# Nanobody design review: the molybdopterin synthase sulfur carrier subunit

The nanobody covers a largely helical face of the molybdopterin synthase sulfur carrier subunit from Actinomycetes, along with a short stretch of strand and the adjoining loops. Leucine, valine, alanine and glycine make up much of this surface, with charged residues scattered among them.

Target sequence: MTTTDERTTGRAGEATTTVHVRAFAAARAALGWSERDLPTGSGVSVGDLLAGVLADAPDAVDVVARCSVLVDGVRADRSAPVPLGAVVDLLPPFAGG

Starting nanobody: QVQLQESGGGLVQPGGSLRLSCAASGFRILVSEMNWVRQAPGEGREWVSSIRPFGDTTYYADSVKGRFTIARDNVKNTLYLLMDSLKSDDTAVYYCARVKNTFNPKERNYESWGQGTQVTVSS

Here is the predicted structure of the unmutated complex.
Amino acid sequence: MTTTDERTTGRAGEATTTVHVRAFAAARAALGWSERDLPTGSGVSVGDLLAGVLADAPDAVDVVARCSVLVDGVRADRSAPVPLGAVVDLLPPFAGG
Amino acid sequence: QVQLQESGGGLVQPGGSLRLSCAASGFRILVSEMNWVRQAPGEGREWVSSIRPFGDTTYYADSVKGRFTIARDNVKNTLYLLMDSLKSDDTAVYYCARVKNTFNPKERNYESWGQGTQVTVSS
Repeated sequence: MTTTDERTTGRAGEATTTVHVRAFAAARAALGWSERDLPTGSGVSVGDLLAGVLADAPDAVDVVARCSVLVDGVRADRSAPVPLGAVVDLLPPFAGG
Repeated sequence: QVQLQESGGGLVQPGGSLRLSCAASGFRILVSEMNWVRQAPGEGREWVSSIRPFGDTTYYADSVKGRFTIARDNVKNTLYLLMDSLKSDDTAVYYCARVKNTFNPKERNYESWGQGTQVTVSS
């Protein structure tokens, strides 16, 4: 699944909005994927998005809970909104860091 | 297996208070949207309150705002509903419910339910 930015307005011509999630390092390993598109609605927070990602990945909860999150390249906390069409990066902490 | 178990219901006089609990297992309530939903005899289900994943953002139905408080203990993996100033209209079976899809409004459903706990408000 390739990265989708905010200029890409849904898939297959549908009037849907997606968020593109990229998982790195330990987050990728725990989730079992490196990137994924998720359909979203307005008013979704980072926390809402992460909960949805983790709904079927309970073993990844602790790793993802420790991740820094970038929304369109800018660090965001769990309460921050995720704009429609955003790219979200999951960056676990580095050891010794 | 995902399981939800409500407790703390009972008979209370108008103006009284109760604390409902919902013990969760098989998932982490920290990363879930959790809800209280009630059903009075012979009526449909009525949403009461929600708490968002990862944070303390809470929402309430107008009928309970200012009287009820939703809370959770992430260590005990337990959801609470603190009910004050109870009225006869609050008489219902109260369920806790998990929403799995917290970002896709077309697929937002209560995926898991508890067995319910009866609250009866009568003089």

Every effect reported here rests on a model's assessment of a predicted interface, so structures and outcomes alike are computed, not measured. Residues are numbered sequentially along each chain, not by an antibody scheme. Each variant is built on the current lead, the best design up to that point, and compared with it.

## 1. F54M + G55A

The predicted binding outlook for F54M + G55A is positive. In the binder's CDR2, Phe54 lies against the target's Gly47, Leu50, Leu54, Ala65 and Arg78. Met54 keeps the first four contacts, adds target Ala51 and Val64, and forms a backbone hydrogen bond to target Arg78. Binder Ala55 also rests on that arginine, whereas the glycine had no lasting partner.

The pose shifts, and binder Phe103 leaves target Pro39. Flexible methionine may follow the nonpolar helical surface better than a rigid ring, though neither edit is tested alone. Both carry forward.

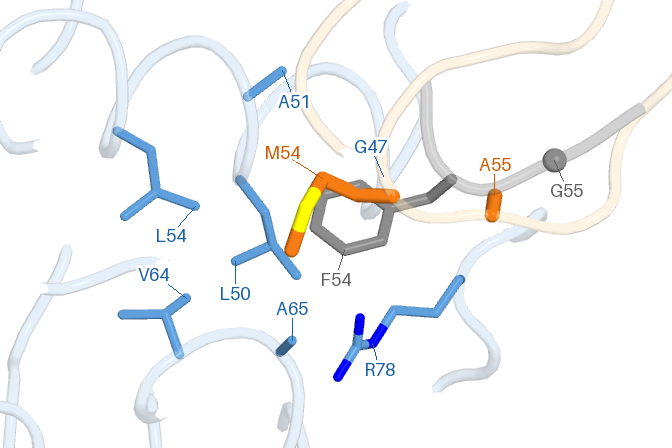
F54M + G55A, with old side chains in gray, new ones in orange, and target residues including Leu50, Leu54, Val64 and Arg78 in blue. Here and below, any dashes link polar atoms that lie close in one sampled model; the description keeps to bonds found in a majority of the models.

## 2. P53Y + F103V

For P53Y + F103V, the model expects binding to fall sharply. In the current lead, Pro53 of CDR2 sits on target Ala51, and Phe103 of CDR3 meets target Val44 and Asp48. The variant cannot be placed reliably, so its contacts are unknown. Tyrosine may crowd the helix, or valine may be too short to replace the ring, and the pairing leaves both possibilities open.

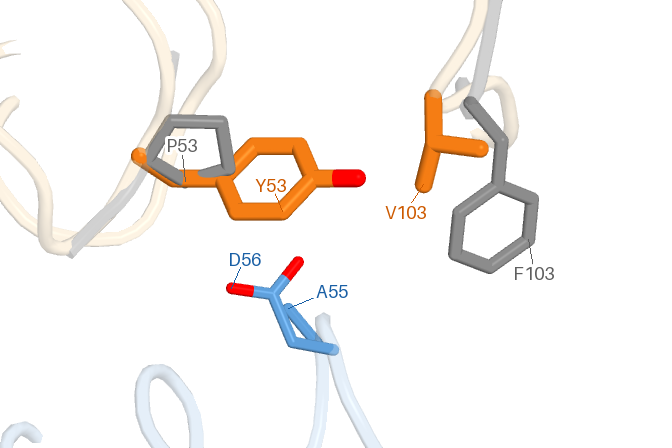
P53Y + F103V near target Ala55 and Asp56, with the old binder laid onto the new pose.

## 3. R28E + T57R

R28E + T57R is predicted to bind far more loosely than the current lead. Arg28 in CDR1 forms a salt bridge with target Asp62, while Thr57 in CDR2 only grazes target Ser79. After the edits, the model finds no dependable pose. Glutamate would put a negative charge opposite the aspartate, a plausible source of repulsion, although the bulky new arginine could also contribute.

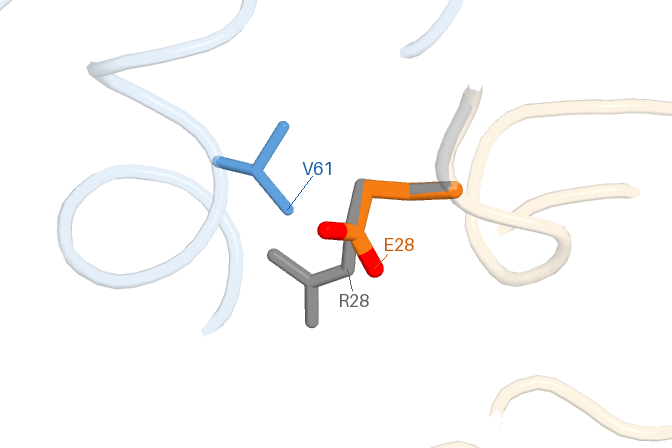
R28E beside target Val61, with the old binder superimposed on the new pose.

## 4. V31Y + P53Q

The computed binding outlook for V31Y + P53Q is strongly negative. Val31 in CDR1 nestles against target Leu54 and Val61, and binder Pro53 covers target Ala51. Both edits bring larger, more polar side chains to these nonpolar contacts, and removing proline may also loosen CDR2. A poor fit is a reasonable inference, but the resulting pose is too uncertain to confirm it.

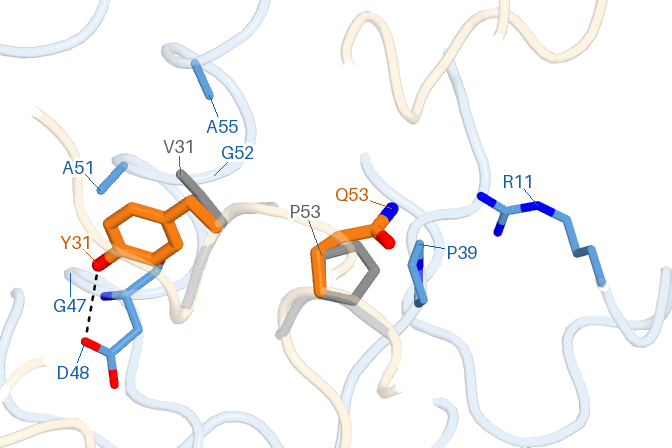
V31Y + P53Q with target residues including Asp48, Ala51 and Gly52, the old binder overlaid on the new pose.

## 5. R52K + M54I

With R52K + M54I, the model expects a steep drop in binding. In CDR2, Lys52 retains the salt bridge that arginine makes with target Asp48. Binder Ile54, however, touches only target Leu50 in a shifted pose, giving up methionine's other packing and the hydrogen bond to target Arg78. Isoleucine branches close to the backbone and may lack the necessary reach, though the lysine could share responsibility.

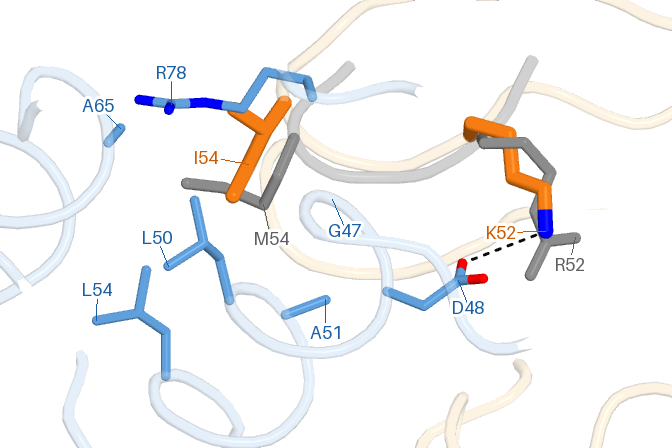
R52K + M54I among target residues including Asp48, Leu50, Leu54 and Arg78.

## 6. V31A + T102V

V31A + T102V is predicted to bind more tightly than the current lead. In that lead, Thr102 of CDR3 has no stable target contact, while its replacement, a nonpolar valine of similar shape, leans on target Asp48. In CDR1, valine's packing against target Leu54 and Val61 gives way to faint alanine contacts with those two and target Ala51.

The pose shifts, and binder Met54 loses its contact with target Ala51. The gain could come from the new valine packing or from the room that alanine leaves for the binder to settle. Both edits join the current lead.

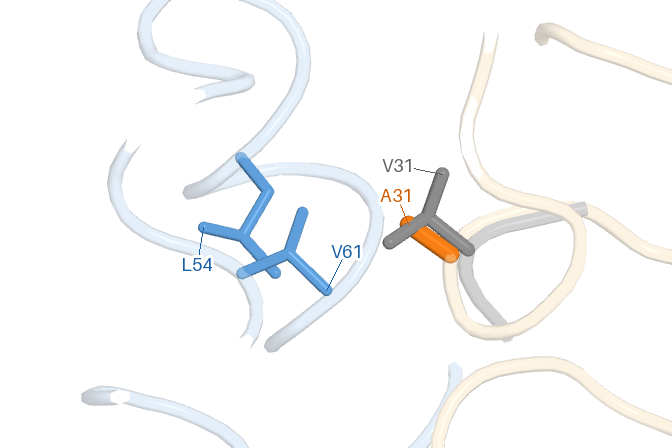
V31A beside target Leu54 and Val61.

## 7. R52V

The modelled binding outlook for R52V is strongly negative. Binder Arg52 pairs with target Asp48, whereas valine merely brushes that residue and target Ser45 and Gly47. As the pose moves, binder Ala31 gains packing on target Leu54 and Val61, binder Met54 loses target Gly47, and binder Glu33 comes close to target Asp48.

This single edit suggests two roles for the arginine: supplying a salt bridge and offsetting repulsion between acidic groups on the two chains.

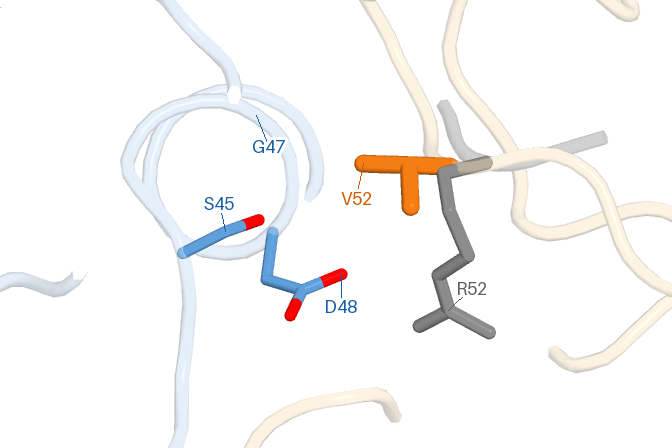
R52V with target Ser45, Gly47 and Asp48.

## 8. M54S

For M54S, the model expects binding to weaken greatly. Binder Met54 spans target Gly47, Leu50, Leu54, Val64 and Ala65, in addition to its backbone hydrogen bond to target Arg78. With serine, no trustworthy pose emerges. A short polar side chain probably cannot cover this hydrophobic patch, and since nothing else changes, the result marks Met54 as a likely anchor.

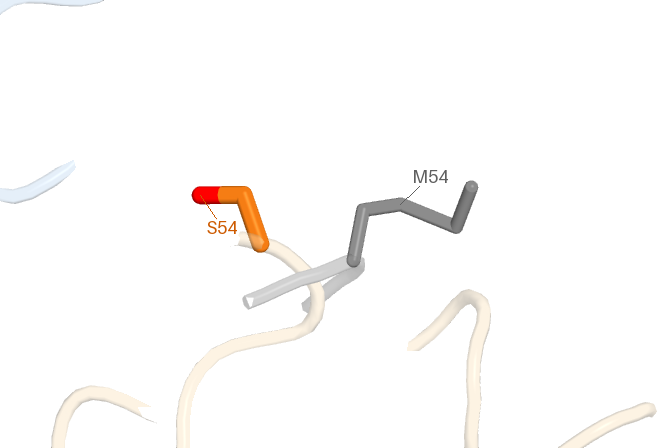
M54S with the old binder laid onto the new pose and no target residue close enough to draw.

## 9. L30G + F103W

L30G + F103W is computed to be a much looser binder than the current lead. Leu30 in CDR1 contacts target Val61, and binder Phe103 lies among target Leu38, Thr40, Val44, Asp48, Leu49 and Gly52. The model cannot settle on a placement for the variant. Glycine removes a nonpolar side chain and adds flexibility, while tryptophan may be too large for the phenylalanine's site. Either could account for the loss.

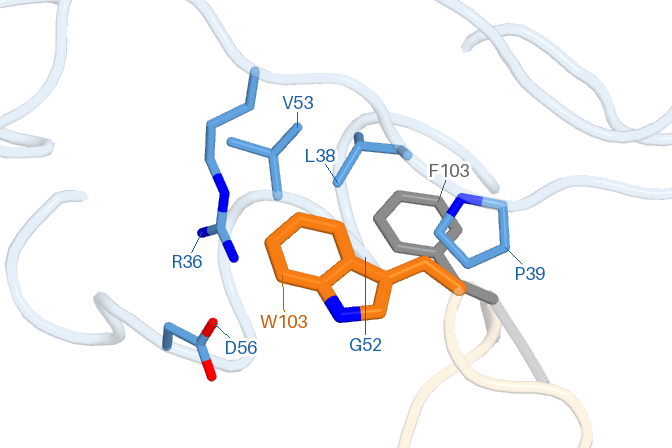
F103W with target residues including Leu38, Pro39 and Gly52, the old binder superimposed on the new pose.

## 10. R28G

The predicted outlook for R28G is much weaker binding. Binder Arg28 both lies along target Val61 and forms a salt bridge with target Asp62, while glycine keeps no consistent contact. Arginine appears to suit this spot because it combines a long aliphatic stem with a positive tip. Its removal alone is costly, which fits the result of R28E + T57R.

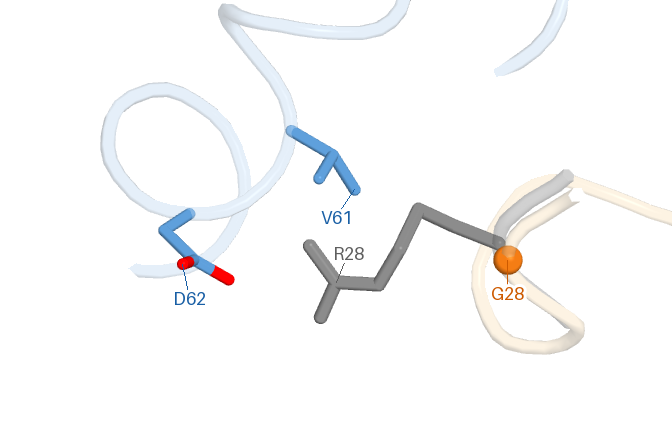
R28G beside target Val61 and Asp62.

## 11. F103L

For F103L, the model expects binding to rise. Binder Leu103 keeps the ring's contacts with target Leu38, Leu49 and Gly52 and drops those with target Thr40, Val44 and Asp48. It also makes a backbone-to-backbone hydrogen bond with target Gly41, present in the starting design but absent from the current lead.

Leucine may fill the nonpolar site adequately while letting the CDR3 backbone sit more favorably against the target loop. The edit carries forward.

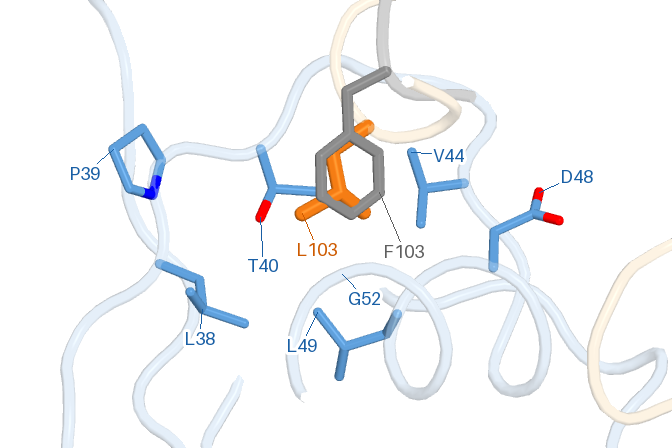
F103L among target residues including Leu38, Val44, Leu49 and Gly52.

## 12. A55S + K106G

A55S + K106G is predicted to bind about as well as the current lead. In CDR2, Ser55 rests on target Arg78 as alanine does. In CDR3, replacing Lys106 removes both packing and a salt bridge with target Glu14. The pose shifts, and binder Leu30 loses target Val61.

These losses have little net effect, suggesting that the Glu14 pairing is peripheral, unless serine compensates for it. Neither edit is kept.

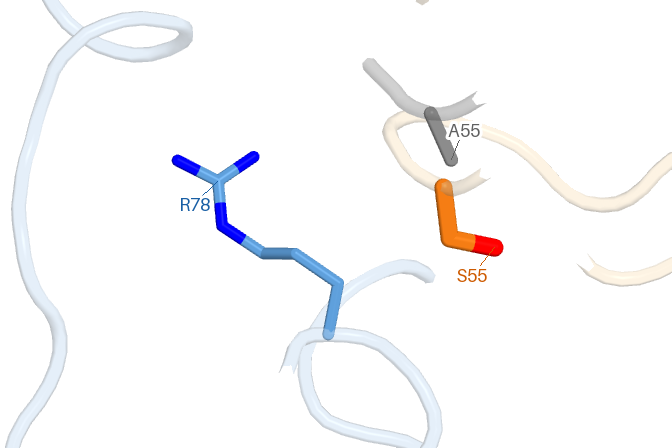
A55S next to target Arg78.

## 13. R52K + T57N

The computed binding outlook for R52K + T57N is negative. Binder Lys52 still pairs with target Asp48, and binder Asn57 makes fuller contact with target Ser79 than threonine does. Elsewhere, binder Glu33 approaches the like-charged target Asp48, and binder Lys106 loses its salt bridge to target Glu14.

The same two acids draw together with R52V, so lysine may buffer them less well than arginine's broad charged group. An effect of the asparagine cannot be excluded.

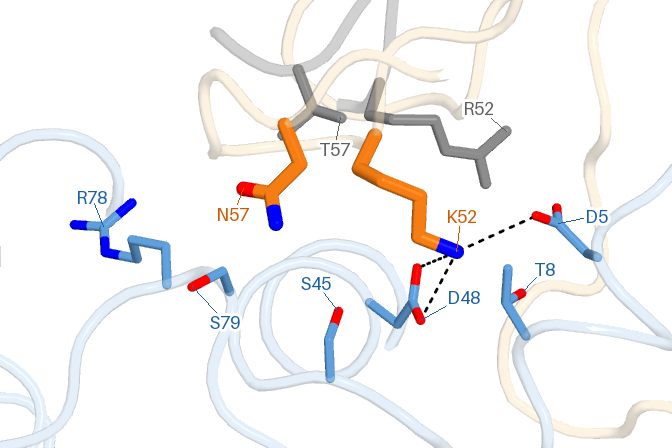
R52K + T57N with target residues including Ser45, Asp48, Arg78 and Ser79.

## 14. A55S

For A55S alone, the model expects binding to hold. Binder Ser55 preserves alanine's contact with target Arg78, and its hydroxyl brings no evident benefit. The salt bridge between binder Lys106 and target Glu14 disappears, again with little apparent cost. Either small residue seems acceptable at binder position 55, and the current lead retains alanine.

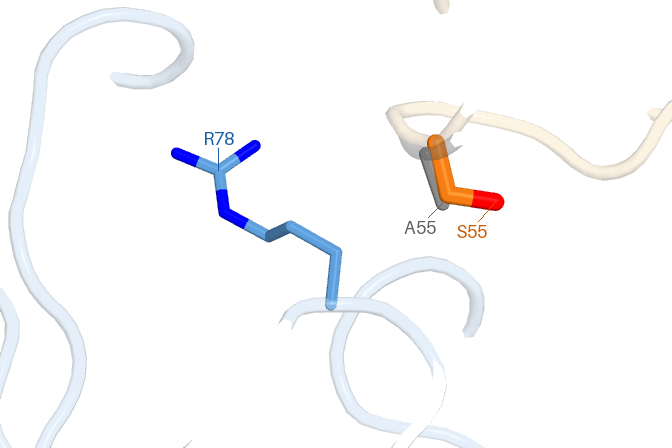
A55S beside target Arg78.

## 15. M54Q + T57N

M54Q + T57N is predicted to bind far less tightly than the current lead. In a shifted pose, binder Gln54 keeps target Gly47 and Leu50 but loses target Leu54, Val64 and Ala65, along with the hydrogen bond to target Arg78. Binder Asn57 again firms up the light contact with target Ser79.

Glutamine is about as long as methionine, so the lost packing suggests that nonpolar character matters as well as reach. Because T57N appears in two weaker variants and never alone, it may also contribute.

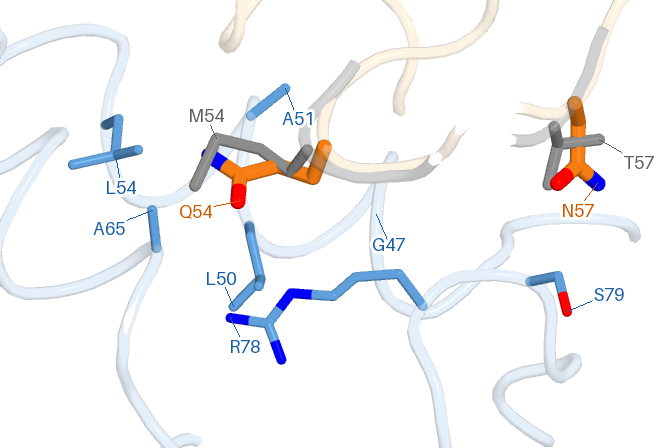
M54Q + T57N with target residues including Gly47, Leu50, Leu54 and Ser79.

## 16. R28Y + P53S

The modelled binding outlook for R28Y + P53S is strongly negative. Tyrosine cannot reproduce the salt bridge from binder Arg28 to target Asp62, even if it could cover target Val61 as arginine does. Serine removes the binder's proline ring from target Ala51 and may relax CDR2. No reliable pose is available to check either explanation, and the current lead stands.

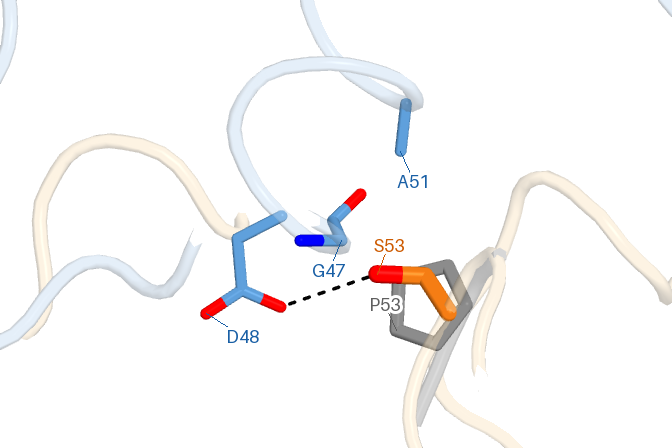
P53S near target Gly47, Asp48 and Ala51, with the old binder overlaid on the new pose.

## The resulting design and what the target favors

The best design overall is variant 11, which carries V31A + F54M + G55A + T102V + F103L. Its interface is modelled with confidence, and its predicted binding is far better than that of the starting nanobody.

Final nanobody: QVQLQESGGGLVQPGGSLRLSCAASGFRILASEMNWVRQAPGEGREWVSSIRPMADTTYYADSVKGRFTIARDNVKNTLYLLMDSLKSDDTAVYYCARVKNVLNPKERNYESWGQGTQVTVSS

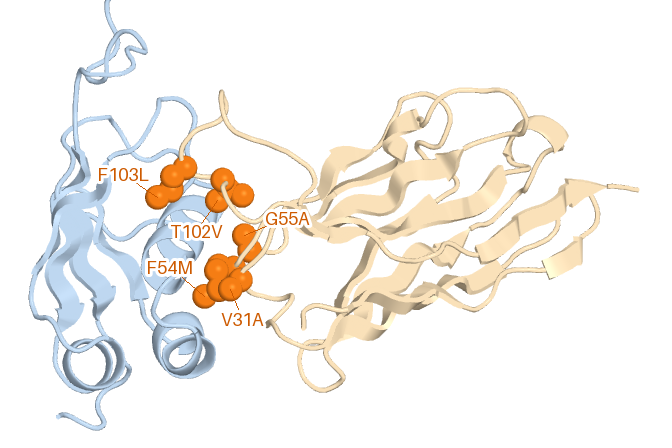
The whole final complex, with the target in pale blue, the binder in pale orange and side chains that differ from the start as orange spheres.

The predictions favor two nonpolar anchors supported by two arginines. Binder position 54 suits a long, flexible, hydrophobic side chain, with methionine reaching across target Leu50, Leu54, Val64 and Ala65. At binder position 103, leucine is preferred to phenylalanine against target Leu38, Leu49 and Gly52. Binder Arg28 and Arg52 pair with target Asp62 and Asp48 respectively, and a single edit that removes either charge carries a large predicted cost.

Around these residues, the favored binder has compact side chains: Ala31, Pro53, alanine or serine at 55, and Val102. The evidence for positions 31, 53 and 102 comes only from paired edits, and the salt bridge from binder Lys106 to target Glu14 appears dispensable.

The predictions argue most clearly against neutralizing either arginine or placing a small polar residue at binder position 54. With less certainty about the individual edits, they also disfavor isoleucine or glutamine at 54, lysine at 52, tyrosine at 31, glycine at 30, valine or tryptophan at 103, and the replacements tried for binder Pro53 and Thr57.